Mutating a nanobody against a thioredoxin domain-containing protein

The target was a thioredoxin domain-containing protein from the Parcubacteria group.

Target sequence: MKLLKFGAVWCKECLVMKPMWAEIEEEIPELASEYYEADDNPEILKKYSVSDVPAFIFLDKEGTEILRLQGLQSKEELVKIVKENLDK

Starting nanobody, numbered sequentially along the chain: QVQLVETGGGSVQAGDSLTLSCAASERIDNLYTIGWYRQVPGKEREPVAALFVEDDTENYADSVEGRFTISRDNAKNTMYLRMSSLKPEDTAVYYCAARVWISGGLGRLYWGQGTQVTVSS

Modelled complex:
């Protein structure tokens, strides 16, 4: 499983979510993730149909989308989702 | 389209204060974020200070927190950056920037032309 994280500078929800993901990634070091700055990556936003940030897209080993989340999330719910999908 | 025009740049000594102004062509209370970036020649622009318009939440770069204050005057359609205790490393071109709302998502940043701030030791 690979996580794609989409954010932007001066995005209020992104300021909350960035340190939250940093904590999760420290606690689950096997989580593979990539971060995309929306202002710098319009083609990647188009490729994944990301229209708003923050956005979190979970891909399986073949790169197929398992699920996506948008906006503020709780750390508890994110840790649960990561653990449920980590081996996919 | 948002047009942004900075004024108030100049040359000062270390320890001085300087206030930058940014006039917007659109109502500030219709924007998502308004704030300031700066750029040292040969480096990328970096965010300095932001004001989230909905609730006046402020966000500052670590290097300026406690020294710089962002504010706005909706009646004048103008944003301000009050810079105090200036250091030579604050020398840069300062850009006013705004992020707008768009249907279905967070909009793009719009930029002013920049104003030079030079701080001598």
């Amino acid at each position: 499983m690979k996580l794609l994280k989409f954010g932007a500078v001066w995005c209020k929800e992104c300021l909350v979510m960035k340190p939250m993901w940093a904590e999760i990634e420290e606690e689950i070091p096997e989580l593979a993730s990539e971060y995309y700055e929306a202002d710098d990556n319009p083609e990647i936003l188009k490729k994944y149909s990301v229209s708003d940030v923050p956005a979190f897209i979970f891909l399986d080993k073949e790169g197929t989308e398992i699920l996506r989340l948008q906006g503020l999330q709780s750390k508890e719910e994110l840790v649960k989702i990561v653990k449920e999908n980590l081996d996919k | 389209q948002v047009q942004l025009v900075e004024t108030g740049g100049g040359s000062v000594q270390a320890g001085d204060s300087l206030t930058l102004s940014c006039a917007a062509s659109e109502r500030i209370d219709n924007l998502y974020t308004i704030g300031w970036y700066r750029q040292v020649p040969g480096k990328e622009r970096e965010p300095v200070a932001a004001l989230f318009v909905e609730d006046d939440t402020e966000n500052y770069a670590d290097s300026v927190e406690g020294r710089f204050t962002i504010s706005r005057d909706n009646a004048k359609n103008t944003m301000y950056l009050r810079m105090s205790s200036l250091k030579p490393e604050d020398t840069a071109v300062y850009y006013c920037a705004a992020r707008v709302w768009i249907s279905g998502g967070l909009g793009r940043l719009y930029w002013g032309q920049g104003t030079q701030v030079t701080v001598s030791s």

All structures and effects here came from comparing computed predictions, and none was measured.

1. The nanobody mutations G35S/F52L, in the binding loops CDR1 and CDR2, were predicted to diminish binding. They added a small polar side chain and replaced an aromatic ring with an aliphatic group. Neither the start nor the mutant could be placed reliably on the target, so contacts could not explain the loss. The start remained the working design.

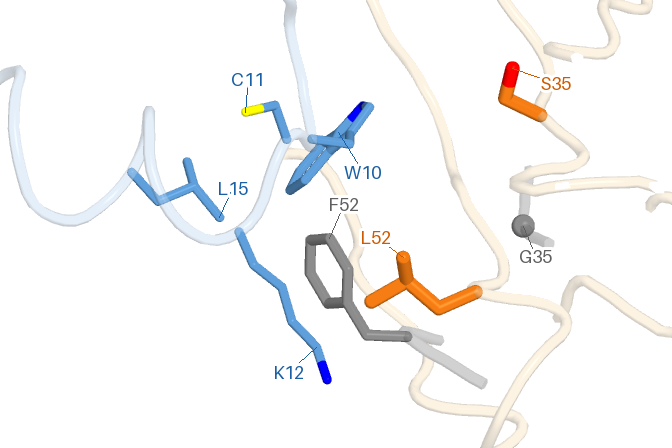
G35S/F52L near target Trp10, Cys11, Lys12 and Leu15, with old side chains in gray, new ones in orange and target residues in blue. In every panel, a dashed line is a polar contact in that particular model; a bond that most other predictions lack is treated as absent in the text.

2. T33A/G105N, in CDR1 and CDR3, gave a predicted gain and became the working design. The nanobody now took up a defined pose, with Ala33 against target Trp10 and Asn105 brushing target Ser51 and Asp52. Trimming threonine to alanine may have made room for the bulky tryptophan ring, although either mutation could have driven the gain.

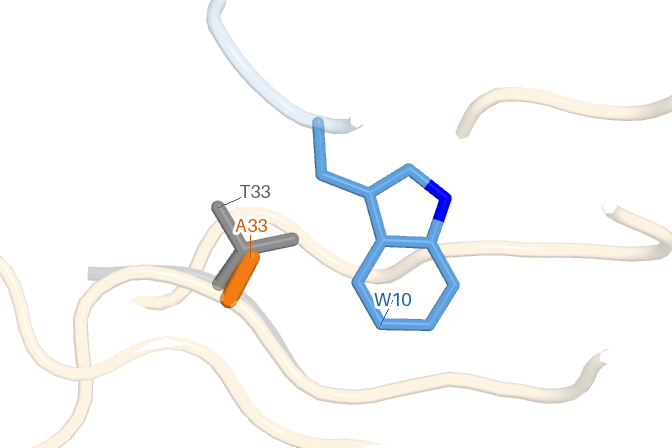
T33A beside target Trp10.

3. R99L/L109F, both in CDR3, brought a large predicted loss. Arg99 had formed a salt bridge with target Asp39 and hydrogen bonds to the backbone of target Val9 and Trp10, while Leu109 had rested against Trp10 and Asp39. A leucine side chain cannot make those polar bonds, and phenylalanine may have fitted poorly at 109. The mutant had no dependable pose.

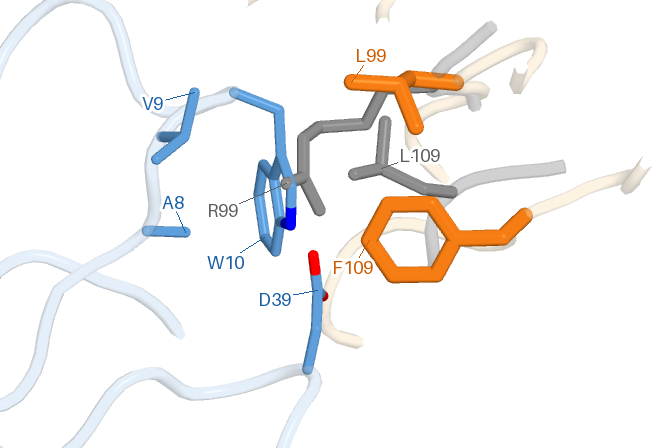
R99L/L109F with target Val9, Trp10 and Asp39.

4. The CDR3 pair W101L/G107A was predicted to diminish binding sharply. Trp101 had only grazed target Asp52 and Val53, and Gly107 target Asp39, yet the mutant's placement became uncertain. Such faint contacts explained little; the loop's shape may have depended on the large ring or on glycine's flexibility.

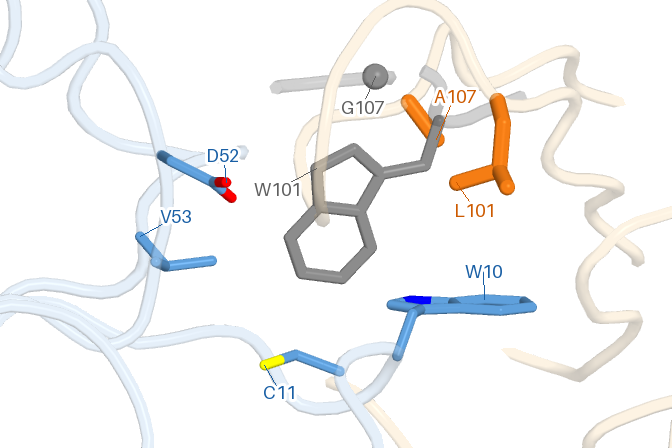
W101L/G107A with target Trp10, Cys11, Asp52 and Val53.

5. With Y32V/R108K, in CDR1 and CDR3, came a steep predicted loss. Tyr32 had hydrogen-bonded to the backbone of target Lys12, and Arg108 had just reached target Asp39. No reliable pose remained. Lysine kept the positive charge whereas valine offered no hydroxyl, making Y32V the more plausible cause.

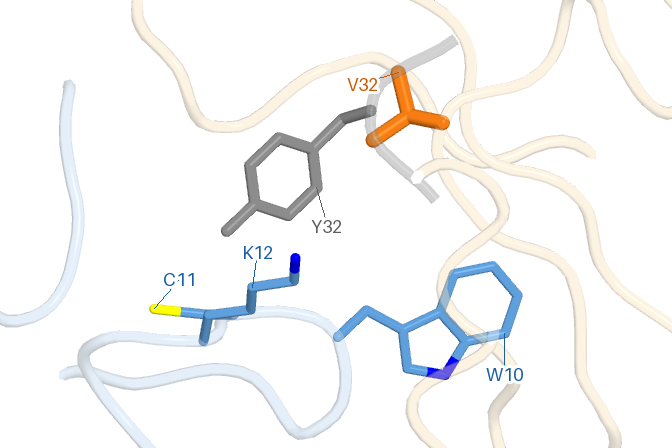
Y32V near target Trp10, Cys11 and Lys12.

6. A50P/L109G, in CDR2 and CDR3, was predicted to diminish binding greatly. Both original residues had lain against target Trp10, with Leu109 also meeting target Asp39, and the mutant found no settled position. Glycine removed a hydrophobic side chain, and proline may have distorted the backbone beside the tryptophan.

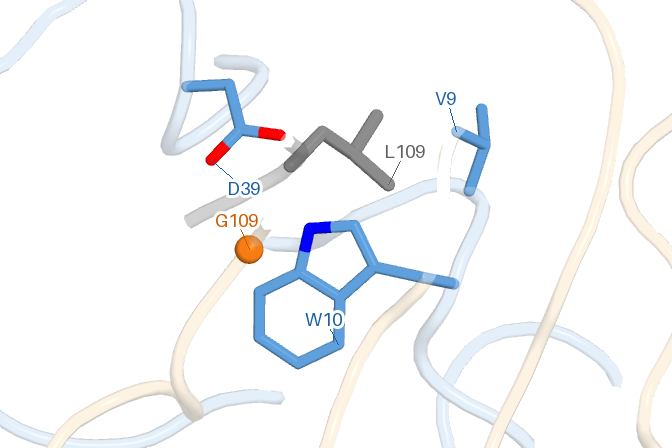
L109G with target Val9, Trp10 and Asp39.

7. A33I/G104L, in CDR1 and CDR3, produced a large predicted loss. Ala33 had sat against target Trp10, and Gly104 had skimmed target Asp52. With both enlarged, the nanobody could no longer be placed with confidence. Crowding was a reasonable inference, since designs with another branched residue at 33, the original threonine, had also lacked a clear pose.

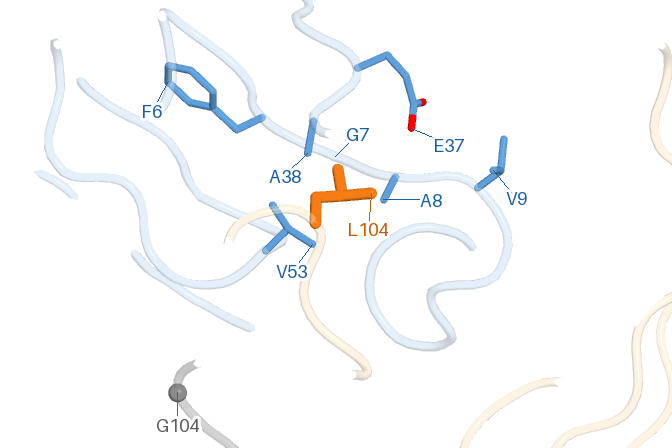
G104L laid onto the earlier design's pose, near target Phe6, Val9, Glu37 and Val53.

8. For Y32L/R108K, the predicted loss was severe. The defined pose disappeared, and with it Tyr32's hydrogen bond to the target Lys12 backbone and Arg108's light touch on target Asp39. Leucine, like valine, lacks a hydroxyl, but both mutants also carried R108K, so the lysine could not be cleared of blame.

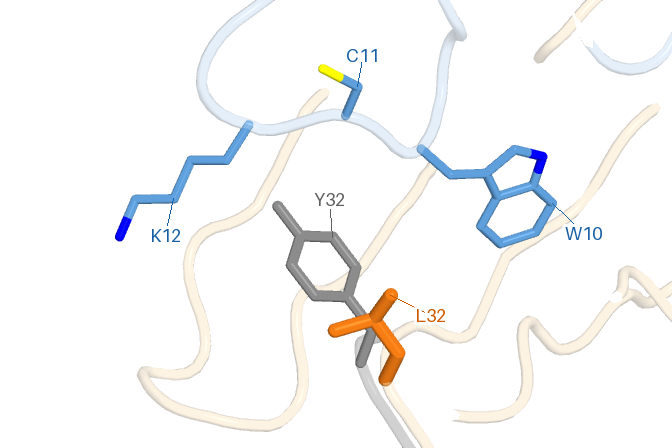
Y32L beside target Trp10, Cys11 and Lys12.

9. Y32E/G35V, both in CDR1, was predicted to diminish binding heavily, and left no trustworthy pose. Glutamate is polar, but probably could not reproduce tyrosine's reach or its bond to the target Lys12 backbone. Gly35 had been at the edge of target Trp10, where valine may have been too bulky.

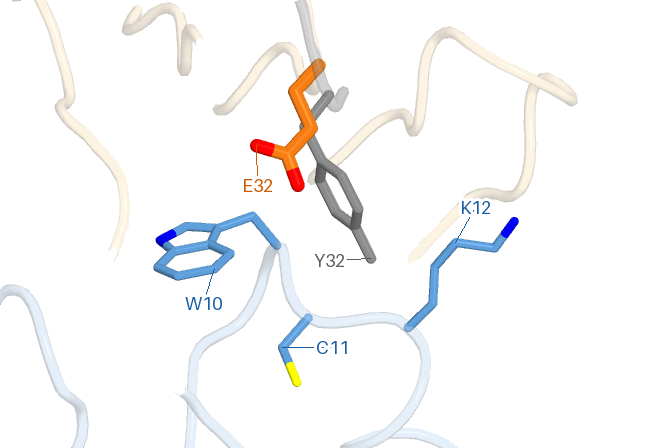
Y32E with target Trp10, Cys11 and Lys12.

10. A50R/R108D, in CDR2 and CDR3, led to a predicted loss. A long, charged side chain replaced the alanine against target Trp10, and an acid replaced the arginine near target Asp39. Crowding or charge repulsion could have been responsible, but the mutant's pose was too uncertain to tell.

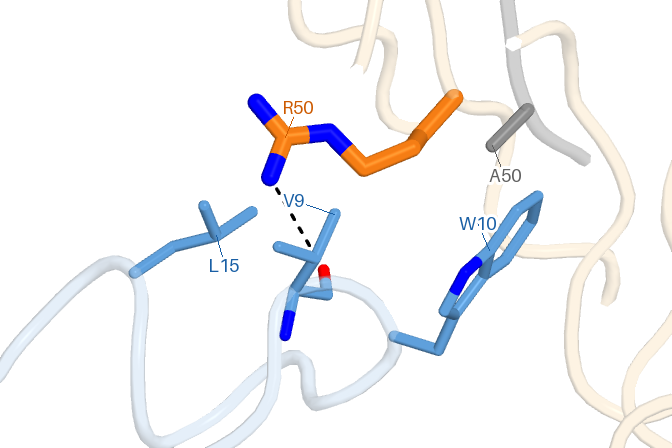
A50R near target Val9, Trp10 and Leu15.

11. At the same positions, A50V/R108E was predicted to diminish binding. Val50 still lay against target Trp10, while Glu108 made no consistent contact. Nanobody Tyr37 gained a hydrogen bond to Trp10, and nanobody Pro47 met target Val9. Nanobody Arg99 also came to rest on Trp10 but lost its hydrogen bonds to the target backbone, which may have outweighed the new contacts.

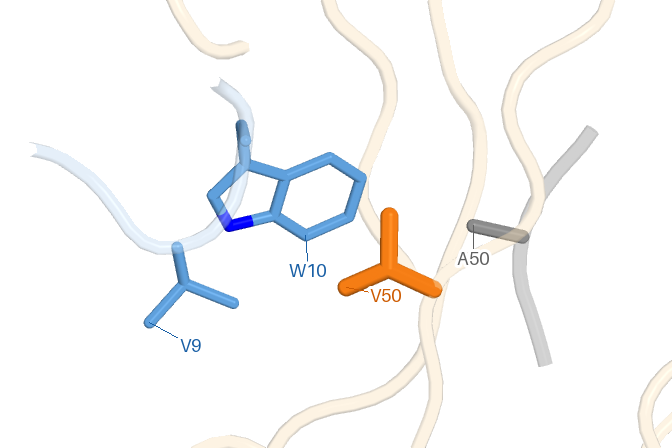
A50V beside target Val9 and Trp10.

12. N59S/L109H, in CDR2 and CDR3, was predicted to boost binding and joined T33A/G105N in the working design. Asn59 had scarcely reached target Leu15; Ser59 nestled against target Val9 and Leu15 and hydrogen-bonded to the Val9 backbone. His109 kept leucine's contact with target Trp10 but not with target Asp39. The pose also shifted: nanobody Tyr37 now packed against Asp39 and hydrogen-bonded to it, nanobody Glu46 came near the like-charged target Asp40, and nanobody Tyr32 and Arg99 lost their bonds to the target backbone. The short serine may have allowed a closer fit, though neither mutation was tested alone.

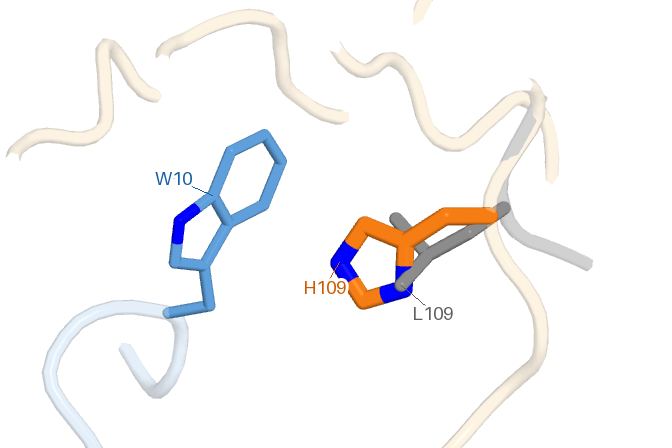
L109H beside target Trp10, with the old binder laid onto the new pose.

13. E54D/S103R, in CDR2 and CDR3, left predicted binding about the same and was not kept. The shorter Asp54 preserved the salt bridge to target Lys12, suggesting that either acid could serve. Ser103 had lacked a steady partner, and Arg103 managed only a glancing contact with target Asp52.

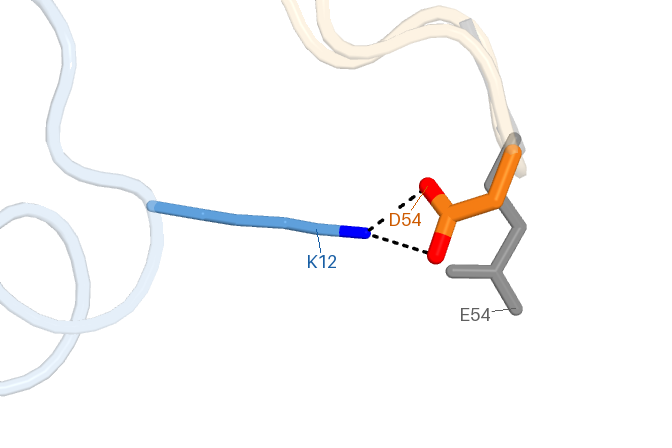
E54D with target Lys12.

14. I34M/R99Q, in CDR1 and CDR3, made little difference to predicted binding, and the working design stood. Residue 34 still grazed target Trp10, and Gln99 leaned on that residue as Arg99 had. In the shifted pose, position 99 apparently supplied packing that did not require a positive charge.

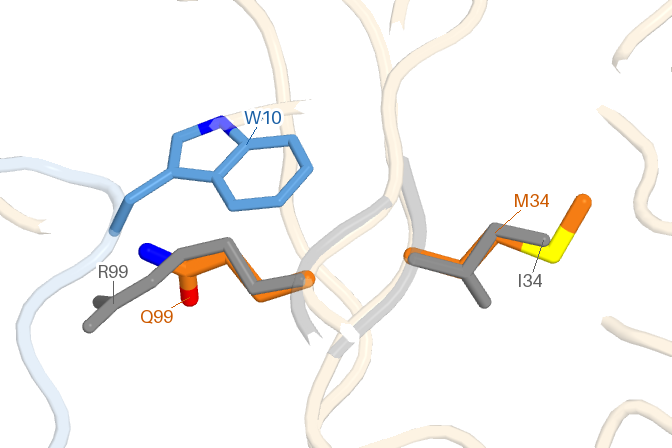
I34M/R99Q around target Trp10.

15. The CDR3 mutant N105L/H109I showed a large predicted loss. In the working design, Asn105 lay against target Cys11 and Val53, hydrogen-bonded to the Val53 backbone, and used its own backbone to bond with target Asp52. Leucine is similar in size but lacks the side-chain amide, while isoleucine removed the histidine ring from target Trp10. Either change might explain why no clear pose survived.

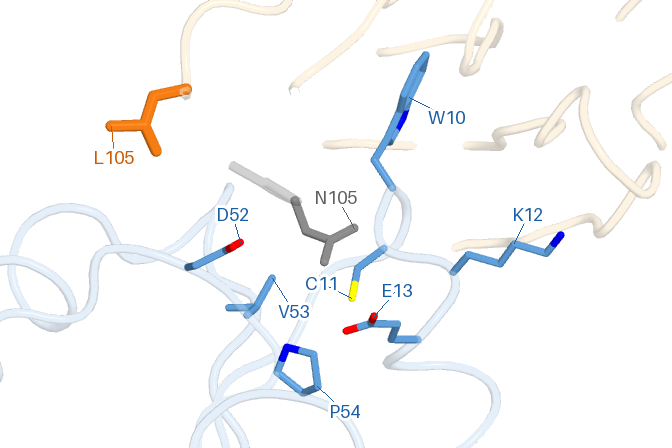
N105L laid onto the earlier design's pose, among target Cys11, Glu13, Asp52 and Val53.

16. I34T/S59G, in CDR1 and CDR2, was predicted to diminish binding. Thr34 kept a marginal contact with target Trp10, but Gly59 lost the hydrogen bond to target Val9 and only brushed Val9 and Leu15. Elsewhere, nanobody Ala50 gained packing with Val9, and nanobody Asn105 lost its packing with target Val53. The result fitted a useful role for serine's hydroxyl, without excluding an effect of I34T.

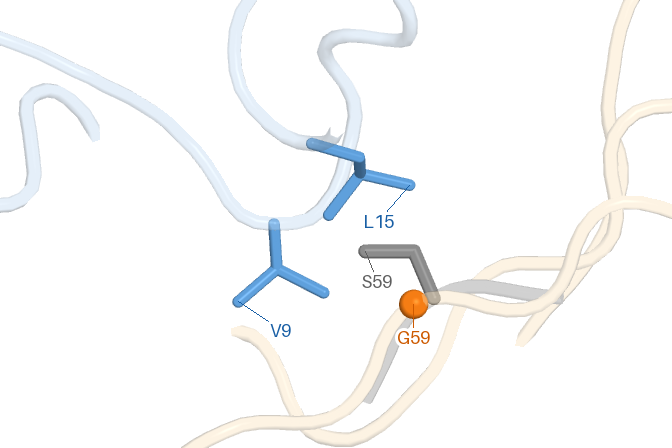
S59G near target Val9 and Leu15.

17. R99L/N105V, both in CDR3, resulted in a heavy predicted loss, with no convincing pose. Arg99 had rested on target Trp10, and Asn105 had bonded to target Asp52 and Val53. Both hydrophobic replacements at 105 had now fared badly, suggesting a need for the amide, but R99L had also appeared in an earlier large loss.

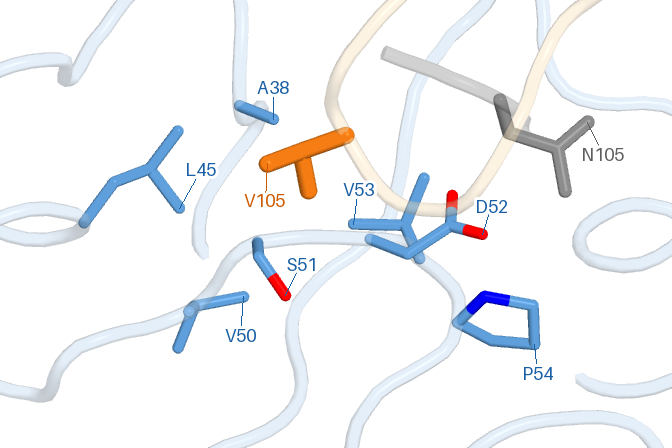
N105V laid onto the earlier design's pose, near target Ser51, Asp52 and Val53.

18. A97H/H109M, at the two ends of CDR3, was predicted to diminish binding markedly. Ala97 and His109 had both pressed against target Trp10, and the mutant could not be positioned reliably. Histidine at 97 may have taken up space the tryptophan needed, or flexible methionine may have been a poor substitute at 109.

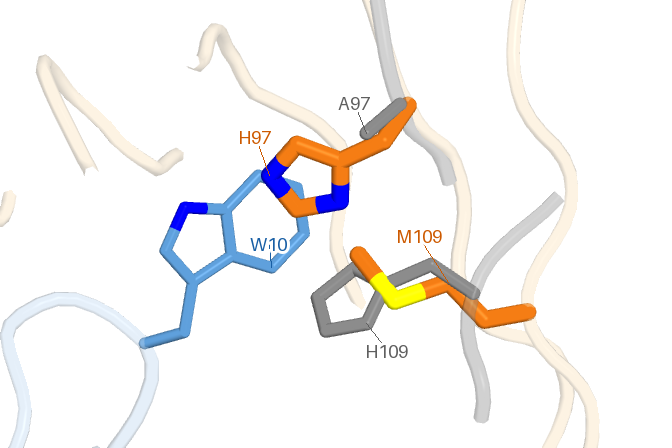
A97H/H109M laid onto the earlier design's pose, around target Trp10.

19. I34M/I102R, in CDR1 and CDR3, delivered a predicted gain and was carried forward. Ile102 had made no stable contact, whereas Arg102 formed a salt bridge with target Glu13. Met34, like isoleucine, only skimmed target Trp10. The gain came although nanobody Glu54 lost its salt bridge to target Lys12 and nanobody Asn105 its packing with target Val53. The new charge pair was the likelier cause, since I34M had been part of a neutral mutant, but I102R was never tested alone.

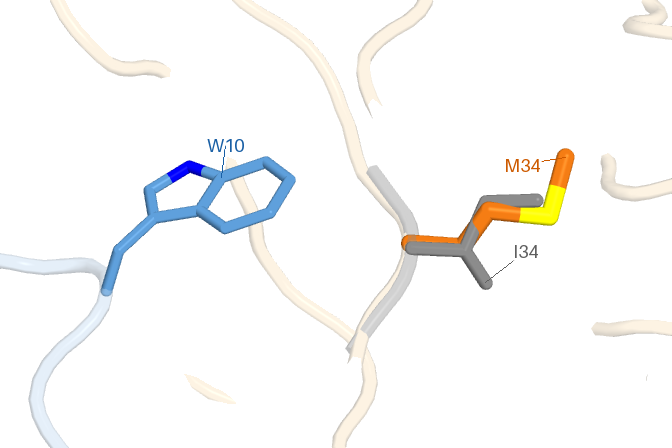
I34M beside target Trp10.

The best design overall carried T33A/I34M/N59S/I102R/G105N/L109H. It showed a large predicted gain over the start, and its interface was modelled with moderate confidence.

Final sequence: QVQLVETGGGSVQAGDSLTLSCAASERIDNLYAMGWYRQVPGKEREPVAALFVEDDTESYADSVEGRFTISRDNAKNTMYLRMSSLKPEDTAVYYCAARVWRSGNLGRHYWGQGTQVTVSS

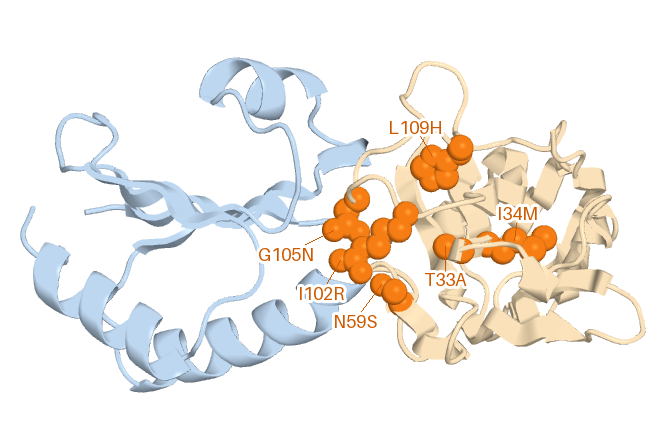
The whole final complex, with the target in pale blue, the binder in pale orange and side chains that differ from the start as orange spheres.

Above all, the predictions favored a binder that surrounded target Trp10. Small alanines at binder positions 33, 50 and 97 appeared to leave room for the ring, while Tyr37, Phe52, Arg99 and His109 packed around it. Glutamine was tolerated at 99.

Around that core, they favored short polar side chains able to bond to the target backbone: Ser59 for target Val9, and Asn105 for target Val53. Binder Tyr37 added a hydrogen bond to target Asp39. Complementary charges completed the modelled interface, with binder Arg102, Asp55 and Asp62 paired with target Glu13, Lys12 and Lys18, respectively, though the two aspartates were never varied.

The predictions disfavored larger residues at 33, 50 and 97, hydrophobic replacements for Asn105, glycine at 59, leucine at 99, and phenylalanine, glycine, isoleucine or methionine at 109. Before the pose shifted, every mutant that replaced Tyr32, Gly35 or Arg108 also lost ground. Because the mutations came in pairs, each of these warnings rests on a combined effect.